# A helical minibinder against a Myxococcaceae acetyltransferase

The target, an acetyltransferase from Myxococcaceae or possibly one domain of it: MGPNALSFYRTARRLRAAGVPLLPQVLSTLGERLHQTRLDLRAQLGEGVELGYGGIGVVVAPGVHVGPRTFLCQNVTLGERPDAPGVPRLGADVMVGAGAMVLGPVTVGDHAEIGANAVVTEDVPPGAVVAGVPARILRRKPLPPAPATV

The starting binder, a 71-residue minibinder: MSRKETVEILAEFGKDLSEEEMKEMLKMMLEIFEEMMKEDKELSEEEKKEMVEDFKEFLEELYEKWLEIKQ

Folding the sequences together gives this model.
């Protein structure tokens, strides 16, 4: 009831950025308990990121980066793995299927799709559709034209 | 950010809560803050007590501001 998990996360980050002590963590913890999520305030969730089913079971470790408009289904884990220091960086417009795990210092390119319950431990090219344990590329989508960055 | 501005942000954040829901949220915020103080290893027991009392005052200010915008 009340504000959703992202509302707690974003309000807490706003207060943290403004230098308010302690209260950001109180709000973050409350939101995590009410919504059964783990959204560390040191993670960066881009504009328009959405969580499936209110984010139930979603775990986002400190330092993770998630690009704009990426969708994280329920029970997704974005975190470290024991044998490789570092955390994932996901691009824009990525679809992460329910129960998928993205572990370690990997990059997931824009528009990639990660199948349900996939375990991703290697970089995923832009537009790739991956699945399985360990995840393998099933196909690559035609991509929209790249933004004008030249 | 000032204390007054912080109170206003949180009152707006909770604006659509019922009074019962708001009271429950404030209670839970206090419980979490107290847990954080209990686990802290840097502050003295006297400092922890002072911080908890200040947080209670903050929550009272928040509740009163919330009532104003609710009306």
């Amino acid at each position: 009831m009340g504000p959703n998990a992202l509302s707690f996360y974003r309000t807490a980050r706003r207060l943290r950025a403004a230098g308010v002590p302690l209260l950001p963590q109180v709000l973050s913890t409350l939101g995590e308990r009410l919504h059964q999520t783990r959204l560390d305030l040191r993670a960066q969730l881009g504009e328009g990121v959405e969580l499936g089913y209110g984010g139930i079971g979603v775990v986002v470790a400190p330092g993770v980066h998630v690009g704009p408009r990426t969708f994280l289904c329920q029970n997704v884990t974005l975190g470290e793995r024991p044998d490789a220091p570092g955390v994932p960086r996901l691009g824009a417009d990525v679809m992460v299927g329910a129960g998928a795990m993205v572990l370690g210092p990997v990059t997931v390119g824009d528009h990639a799709e990660i199948g349900a319950n996939a375990v991703v431990t290697e970089d995923v090219p832009p537009g790739a559709v991956v699945a399985g344990v360990p995840a393998r590329i099933l196909r690559r989508k035609p991509l929209p034209p790249a933004p004008a960055t030249v | 950010m000032s204390r007054k501005e912080t109170v206003e942000i949180l009152a707006e954040f909770g604006k659509d809560l019922s009074e019962e829901e708001m009271k429950e949220m404030l209670k839970m915020m206090l419980e979490i803050f107290e847990e954080m103080m209990k686990e802290d290893k840097e502050l003295s027991e006297e400092e922890k007590k002072e911080m908890v009392e200040d947080f209670k005052e903050f929550l009272e200010e928040l509740y009163e501001k919330w009532l104003e915008i609710k009306q």

The site lay mainly on two helices near the start of the target chain. One presented Ser7, Phe8, Thr11, Arg14, Leu15 and Ala18, with Pro3 just before it. The other presented Leu23, Gln25, Val26, Leu27, Thr29, Leu30, Arg33 and Leu34, with Val20 and Leu22 in the connecting loop. The binder met this largely nonpolar surface with three helices.

All structures and effects on binding described here were computed, not measured. Each variant was made from the template, the best design up to that point, and compared with it.

## Helix 2 and the binder's N-terminus

The first mutation, E24M, replaced a glutamate in binder helix 2 that had no lasting contact with the target. The resulting complex was predicted to be far tighter than the starting one. Met24 made no lasting contact either, so the contacts did not explain the gain, although methionine might have suited the binder's own fold better. This variant became the template.

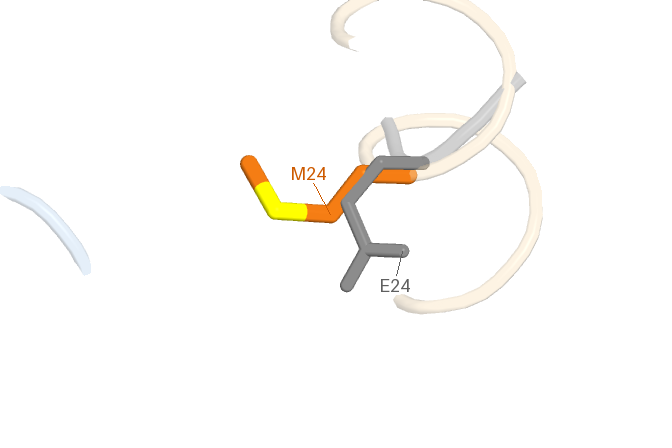
E24M, with no target residue near enough to draw; in the close-ups, old side chains are gray, new ones orange and target residues blue. Dashes in these pictures mark polar contacts in a single prediction; the text follows the consensus of the predictions, so the two can differ.

S2R put a long, positively charged side chain in the binder's N-terminal loop, where Ser2 had no steady contact. Edited this way, the binder was expected to bind much less strongly. It adopted a different pose, in which Arg2 only grazed target Arg33 and Gln36. Even a position outside the interface could therefore affect the modelled placement.

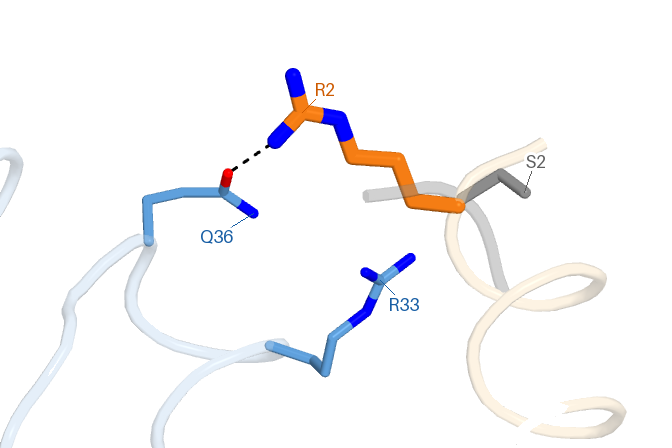
S2R with target Arg33 and Gln36, the old binder laid onto the new pose.

M29D changed a helix 2 methionine that rested against target Val26. With aspartate there, the binder appeared in the prediction to bind far less tightly. No reliable pose emerged, probably because burying a charge among nonpolar side chains costs it the water that normally stabilizes it. Met29 stayed.

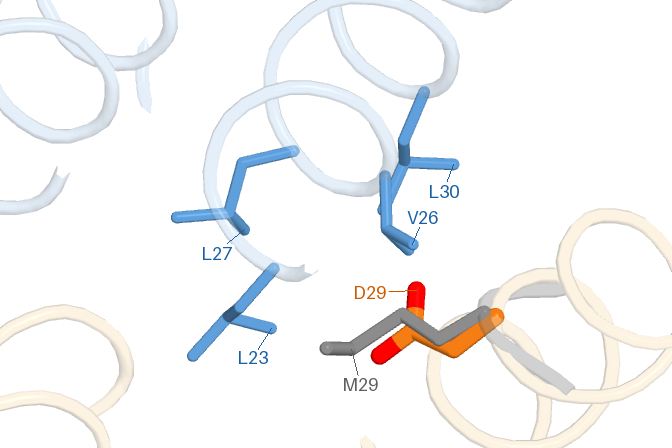
M29D with target Leu23, Val26, Leu27 and Leu30, the variant laid onto the template's pose.

## The nonpolar faces of helices 1 and 2

I9V shortened a helix 1 side chain that lay against target Arg14 and Leu15. The modelled complex was much looser than the template's, and the binder could not be placed with confidence. Valine is just one carbon smaller than isoleucine, which suggested that filling this spot required the full reach of Ile9.

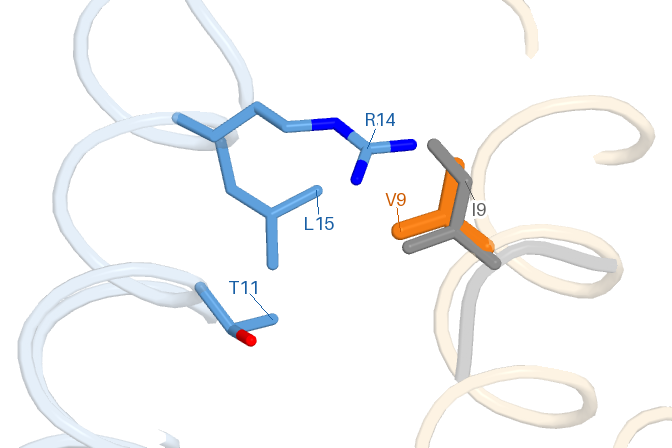
I9V with target Thr11, Arg14 and Leu15.

F13Y added a hydroxyl to the helix 1 ring that packed against target Pro3, Ser7, Phe8 and Thr11. This binder was predicted to bind far less strongly, and its position was uncertain. The hydroxyl may have lacked room or a hydrogen-bonding partner, either of which would penalize tyrosine in a close-fitting site.

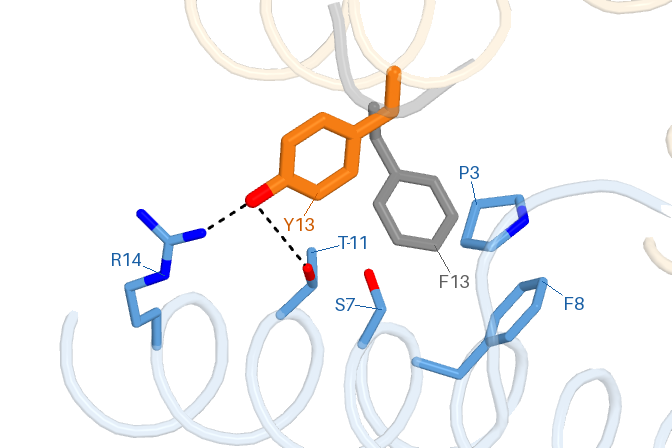
F13Y with target Pro3, Ser7, Phe8, Thr11 and Arg14.

I32A trimmed a helix 2 residue that touched target Val26, Thr29 and Leu30. With alanine, computed binding was much weaker, and no dependable pose was found. Alanine favors helices, but its single methyl group presumably left a gap where isoleucine had bridged neighboring turns of the target helix.

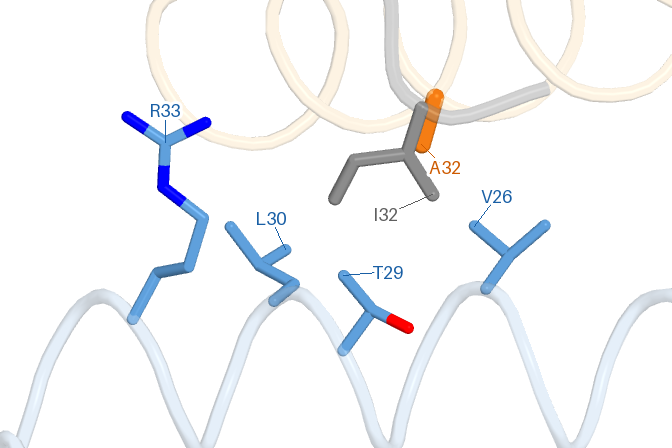
I32A with target Val26, Thr29, Leu30 and Arg33.

The next variant combined M1S and E64K. Binder Met1 had covered target Ala18 and Val20, while Glu64 in helix 3 had no steady contact. The complex was predicted to be far looser, with no well-defined arrangement. Loss of the methionine's nonpolar packing was a plausible cause, but the charge reversal at position 64 could not be excluded.

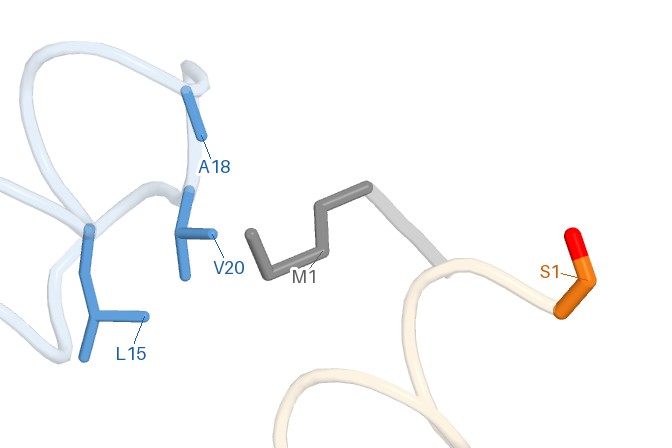
M1S with target Leu15, Ala18 and Val20, the variant laid onto the template's pose.

F13M exchanged the binder's ring against target Pro3, Ser7, Phe8 and Thr11 for a flexible nonpolar chain. So edited, the binder was expected to bind much less strongly, and it had no trustworthy pose. Together with the tyrosine result, this suggested that the site needed the flat shape of an unsubstituted ring as well as nonpolar character.

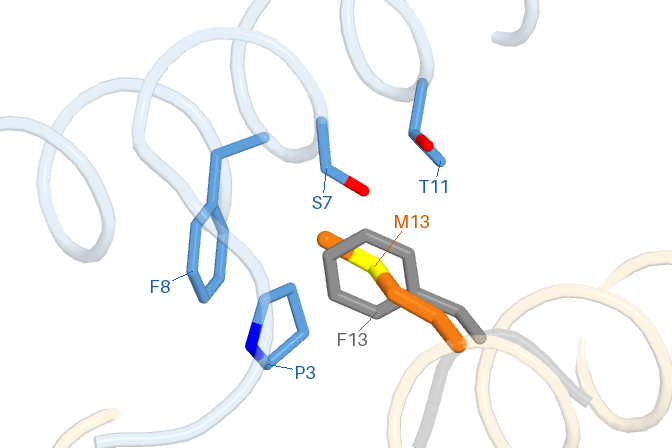
F13M with target Pro3, Ser7, Phe8 and Thr11.

L10H placed a polar ring in helix 1, where leucine had met target Leu23 and Leu27. With histidine, the modelled binder held the target far less tightly and lacked a reliable placement. Leucine side chains offer no hydrogen bonds, so the histidine nitrogens would probably have gone unsatisfied.

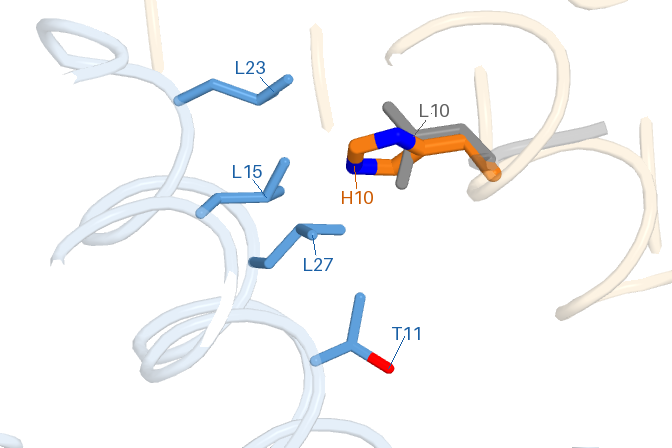
L10H with target Thr11, Leu15, Leu23 and Leu27.

Another variant paired F13M with L17V. Binder Phe13 had packed on target Pro3, Ser7, Phe8 and Thr11, and Leu17, in the loop after helix 1, had brushed target Gly2 and Pro3. The predicted complex was much looser and its geometry uncertain. F13M alone had produced a large loss, so this showed only that Val17 did not rescue it.

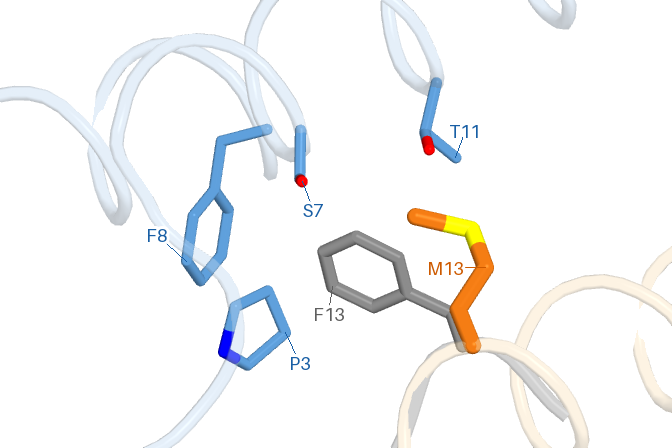
F13M with target Pro3, Ser7, Phe8 and Thr11, the variant laid onto the template's pose.

L10K substituted lysine for the binder leucine facing target Leu23 and Leu27. This binder was computed to bind far less strongly, again without a credible pose. As with histidine, the likely problem was a polar group on a nonpolar patch, and nearby target Arg14 may also have repelled the positive charge.

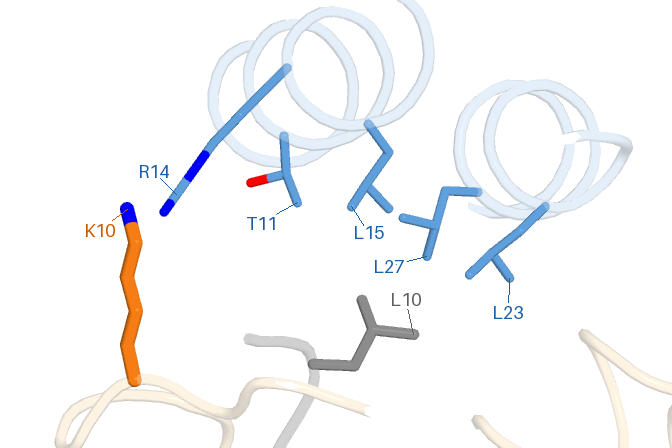
L10K with target Thr11, Arg14, Leu15, Leu23 and Leu27, the variant laid onto the template's pose.

I32T and F55Y together introduced hydroxyls at two binder positions. Ile32 had touched target Val26, Thr29 and Leu30, and Phe55 in helix 3 had touched target Leu23. With both mutations, predicted binding was much weaker and the placement unreliable. Threonine's smaller size fitted the lesson of I32A, but either mutation could have been responsible. The template still carried E24M alone.

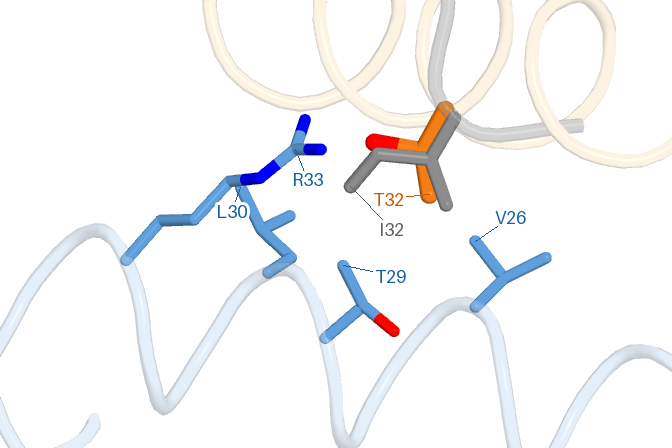
I32T with target Val26, Thr29, Leu30 and Arg33.

## Packing around target Pro3, Arg14 and Leu30

M25V shortened a helix 2 side chain that lay on target Leu30. The modelled complex was far tighter than the template's. Val25 itself only skimmed Leu30, but contacts appeared elsewhere: binder Met1 with target Leu15, binder Ile32 with target Arg33, and binder Phe55 with target Val26. The smaller residue may have let the binder settle differently against the site. The variant became the template.

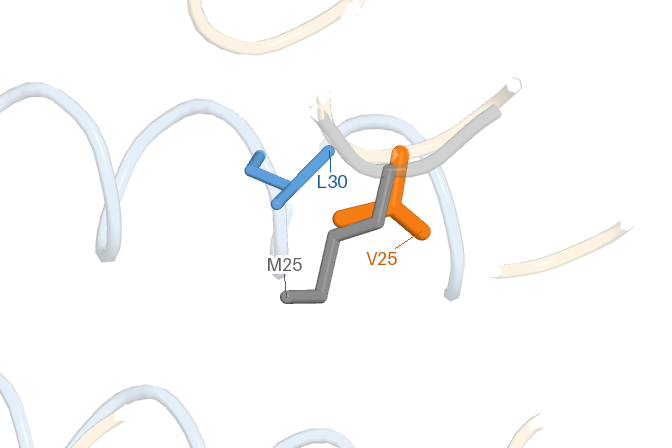
M25V with target Leu30.

I9F enlarged the binder isoleucine, which in this template packed against target Arg14. With this mutation, the binder was expected to bind less strongly, even though Phe9 reached target Thr11 and Leu15 as well as Arg14. Touching more residues did not ensure a better fit. Since valine had also lost ground, the position seemed to suit isoleucine's intermediate size, and Ile9 stayed.

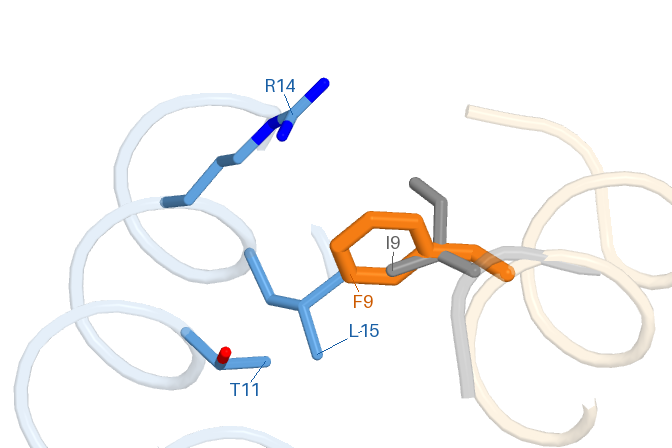
I9F with target Thr11, Arg14 and Leu15.

E21D shortened a helix 2 glutamate that lightly touched the target's Met1. With aspartate, the binder appeared in the prediction to bind about as tightly. The faint contact disappeared, suggesting that it had contributed little, and the template was unchanged.

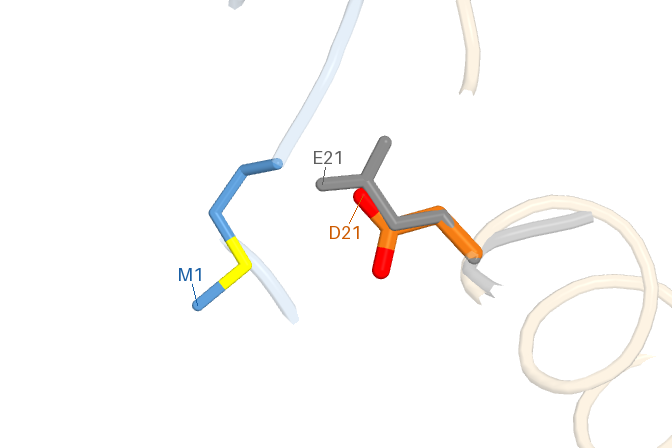
E21D with target Met1.

G14F was then combined with V25M. Binder Gly14 in helix 1 had no steady contact, and Val25 had only skimmed target Leu30. The complex was predicted to be tighter than the template's. Phe14 packed against target Pro3 and Phe8, and the restored Met25 against target Leu30 and Leu34. Binder Ile9 regained target Leu15, while binder Met1 lost it. This variant became the template.

The paired mutations could not be separated in that comparison. However, the new design differed from the earlier E24M template only by G14F, and had outperformed a design that already surpassed it. That pointed to a benefit from Phe14, probably through covering nonpolar surface and replacing a helix-weakening glycine. Whether valine or methionine was the better partner at position 25 remained untested.

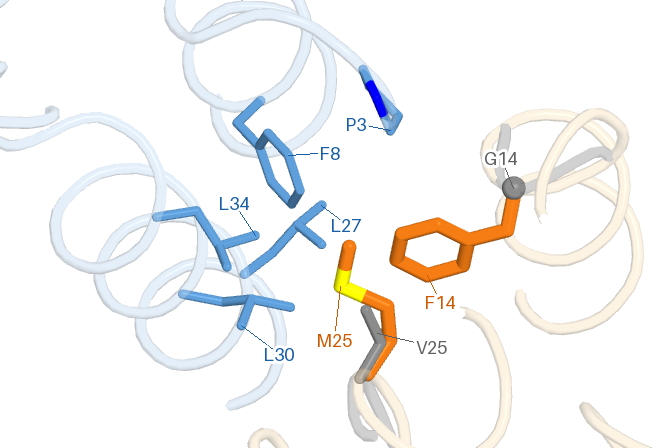
G14F and V25M with target Pro3, Phe8, Leu27, Leu30 and Leu34.

## The contacts at target Arg33 and Leu27

E35D shortened the helix 2 glutamate that formed a salt bridge with target Arg33. Edited this way, the binder was expected to bind about as strongly. Asp35 kept the salt bridge, and binder Met24 now touched the target's Met1. Arginine's long, flexible side chain could presumably reach either acid. The template retained Glu35.

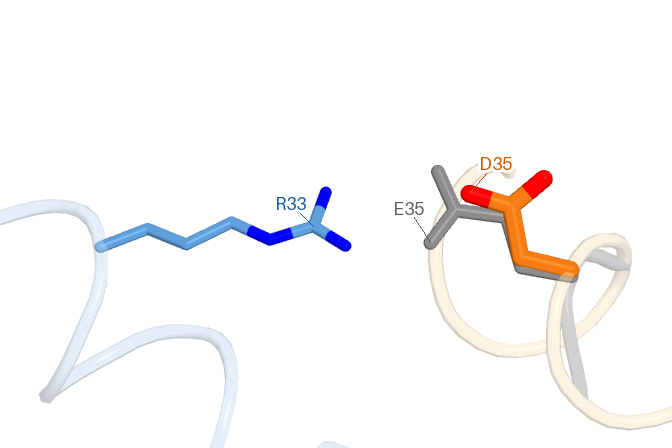
E35D with target Arg33.

L10V put a smaller nonpolar residue in place of the binder leucine touching target Leu23 and Leu27. With valine, modelled binding was essentially unchanged. Val10 kept only the Leu27 contact, but binder Phe14 and Met29 now reached Leu27 too and may have compensated. The position seemed to tolerate shrinkage better than polarity, although histidine and lysine had been tried before Phe14 was present. Leu10 stayed.

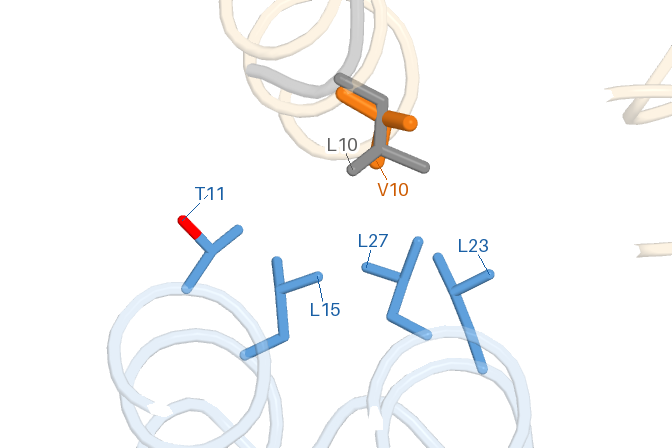
L10V with target Thr11, Leu15, Leu23 and Leu27.

## What the target wants from a binder

The best design carried G14F and E24M, with position 25 back at its original methionine. Its interface was modelled with confidence, and it was predicted to bind far more tightly than the starting binder.

Its sequence: MSRKETVEILAEFFKDLSEEEMKMMLKMMLEIFEEMMKEDKELSEEEKKEMVEDFKEFLEELYEKWLEIKQ

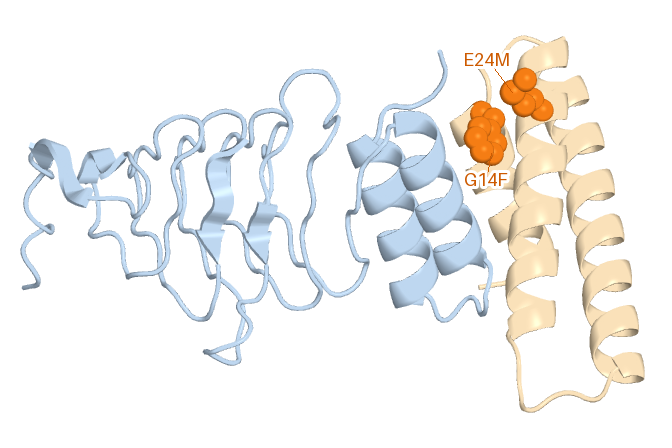
The whole final complex, with the target pale blue, the binder pale orange and the side chains that differ from the start as orange spheres.

The predictions favored a broad, closely fitted nonpolar face. On binder helix 1, this meant isoleucine at position 9 against target Arg14 and Leu15, leucine or valine at 10 against target Leu27, and phenylalanines at 13 and 14 around target Pro3 and Phe8. On helix 2, it meant Met29 and Ile32 over target Val26 and Leu30, with either acid at 35 paired to target Arg33. Methionine was favored at 24 for reasons the contacts did not reveal, and the preference at 25 might depend on its neighbors.

Binder Met1, Met28, Phe33, Met36, Phe55 and Phe58 completed the nonpolar face, though none was tested alone. The predictions argued against polar or charged groups at binder positions 10 and 29, smaller side chains at 9 and 32, phenylalanine at 9, tyrosine or methionine at 13, and arginine at 2.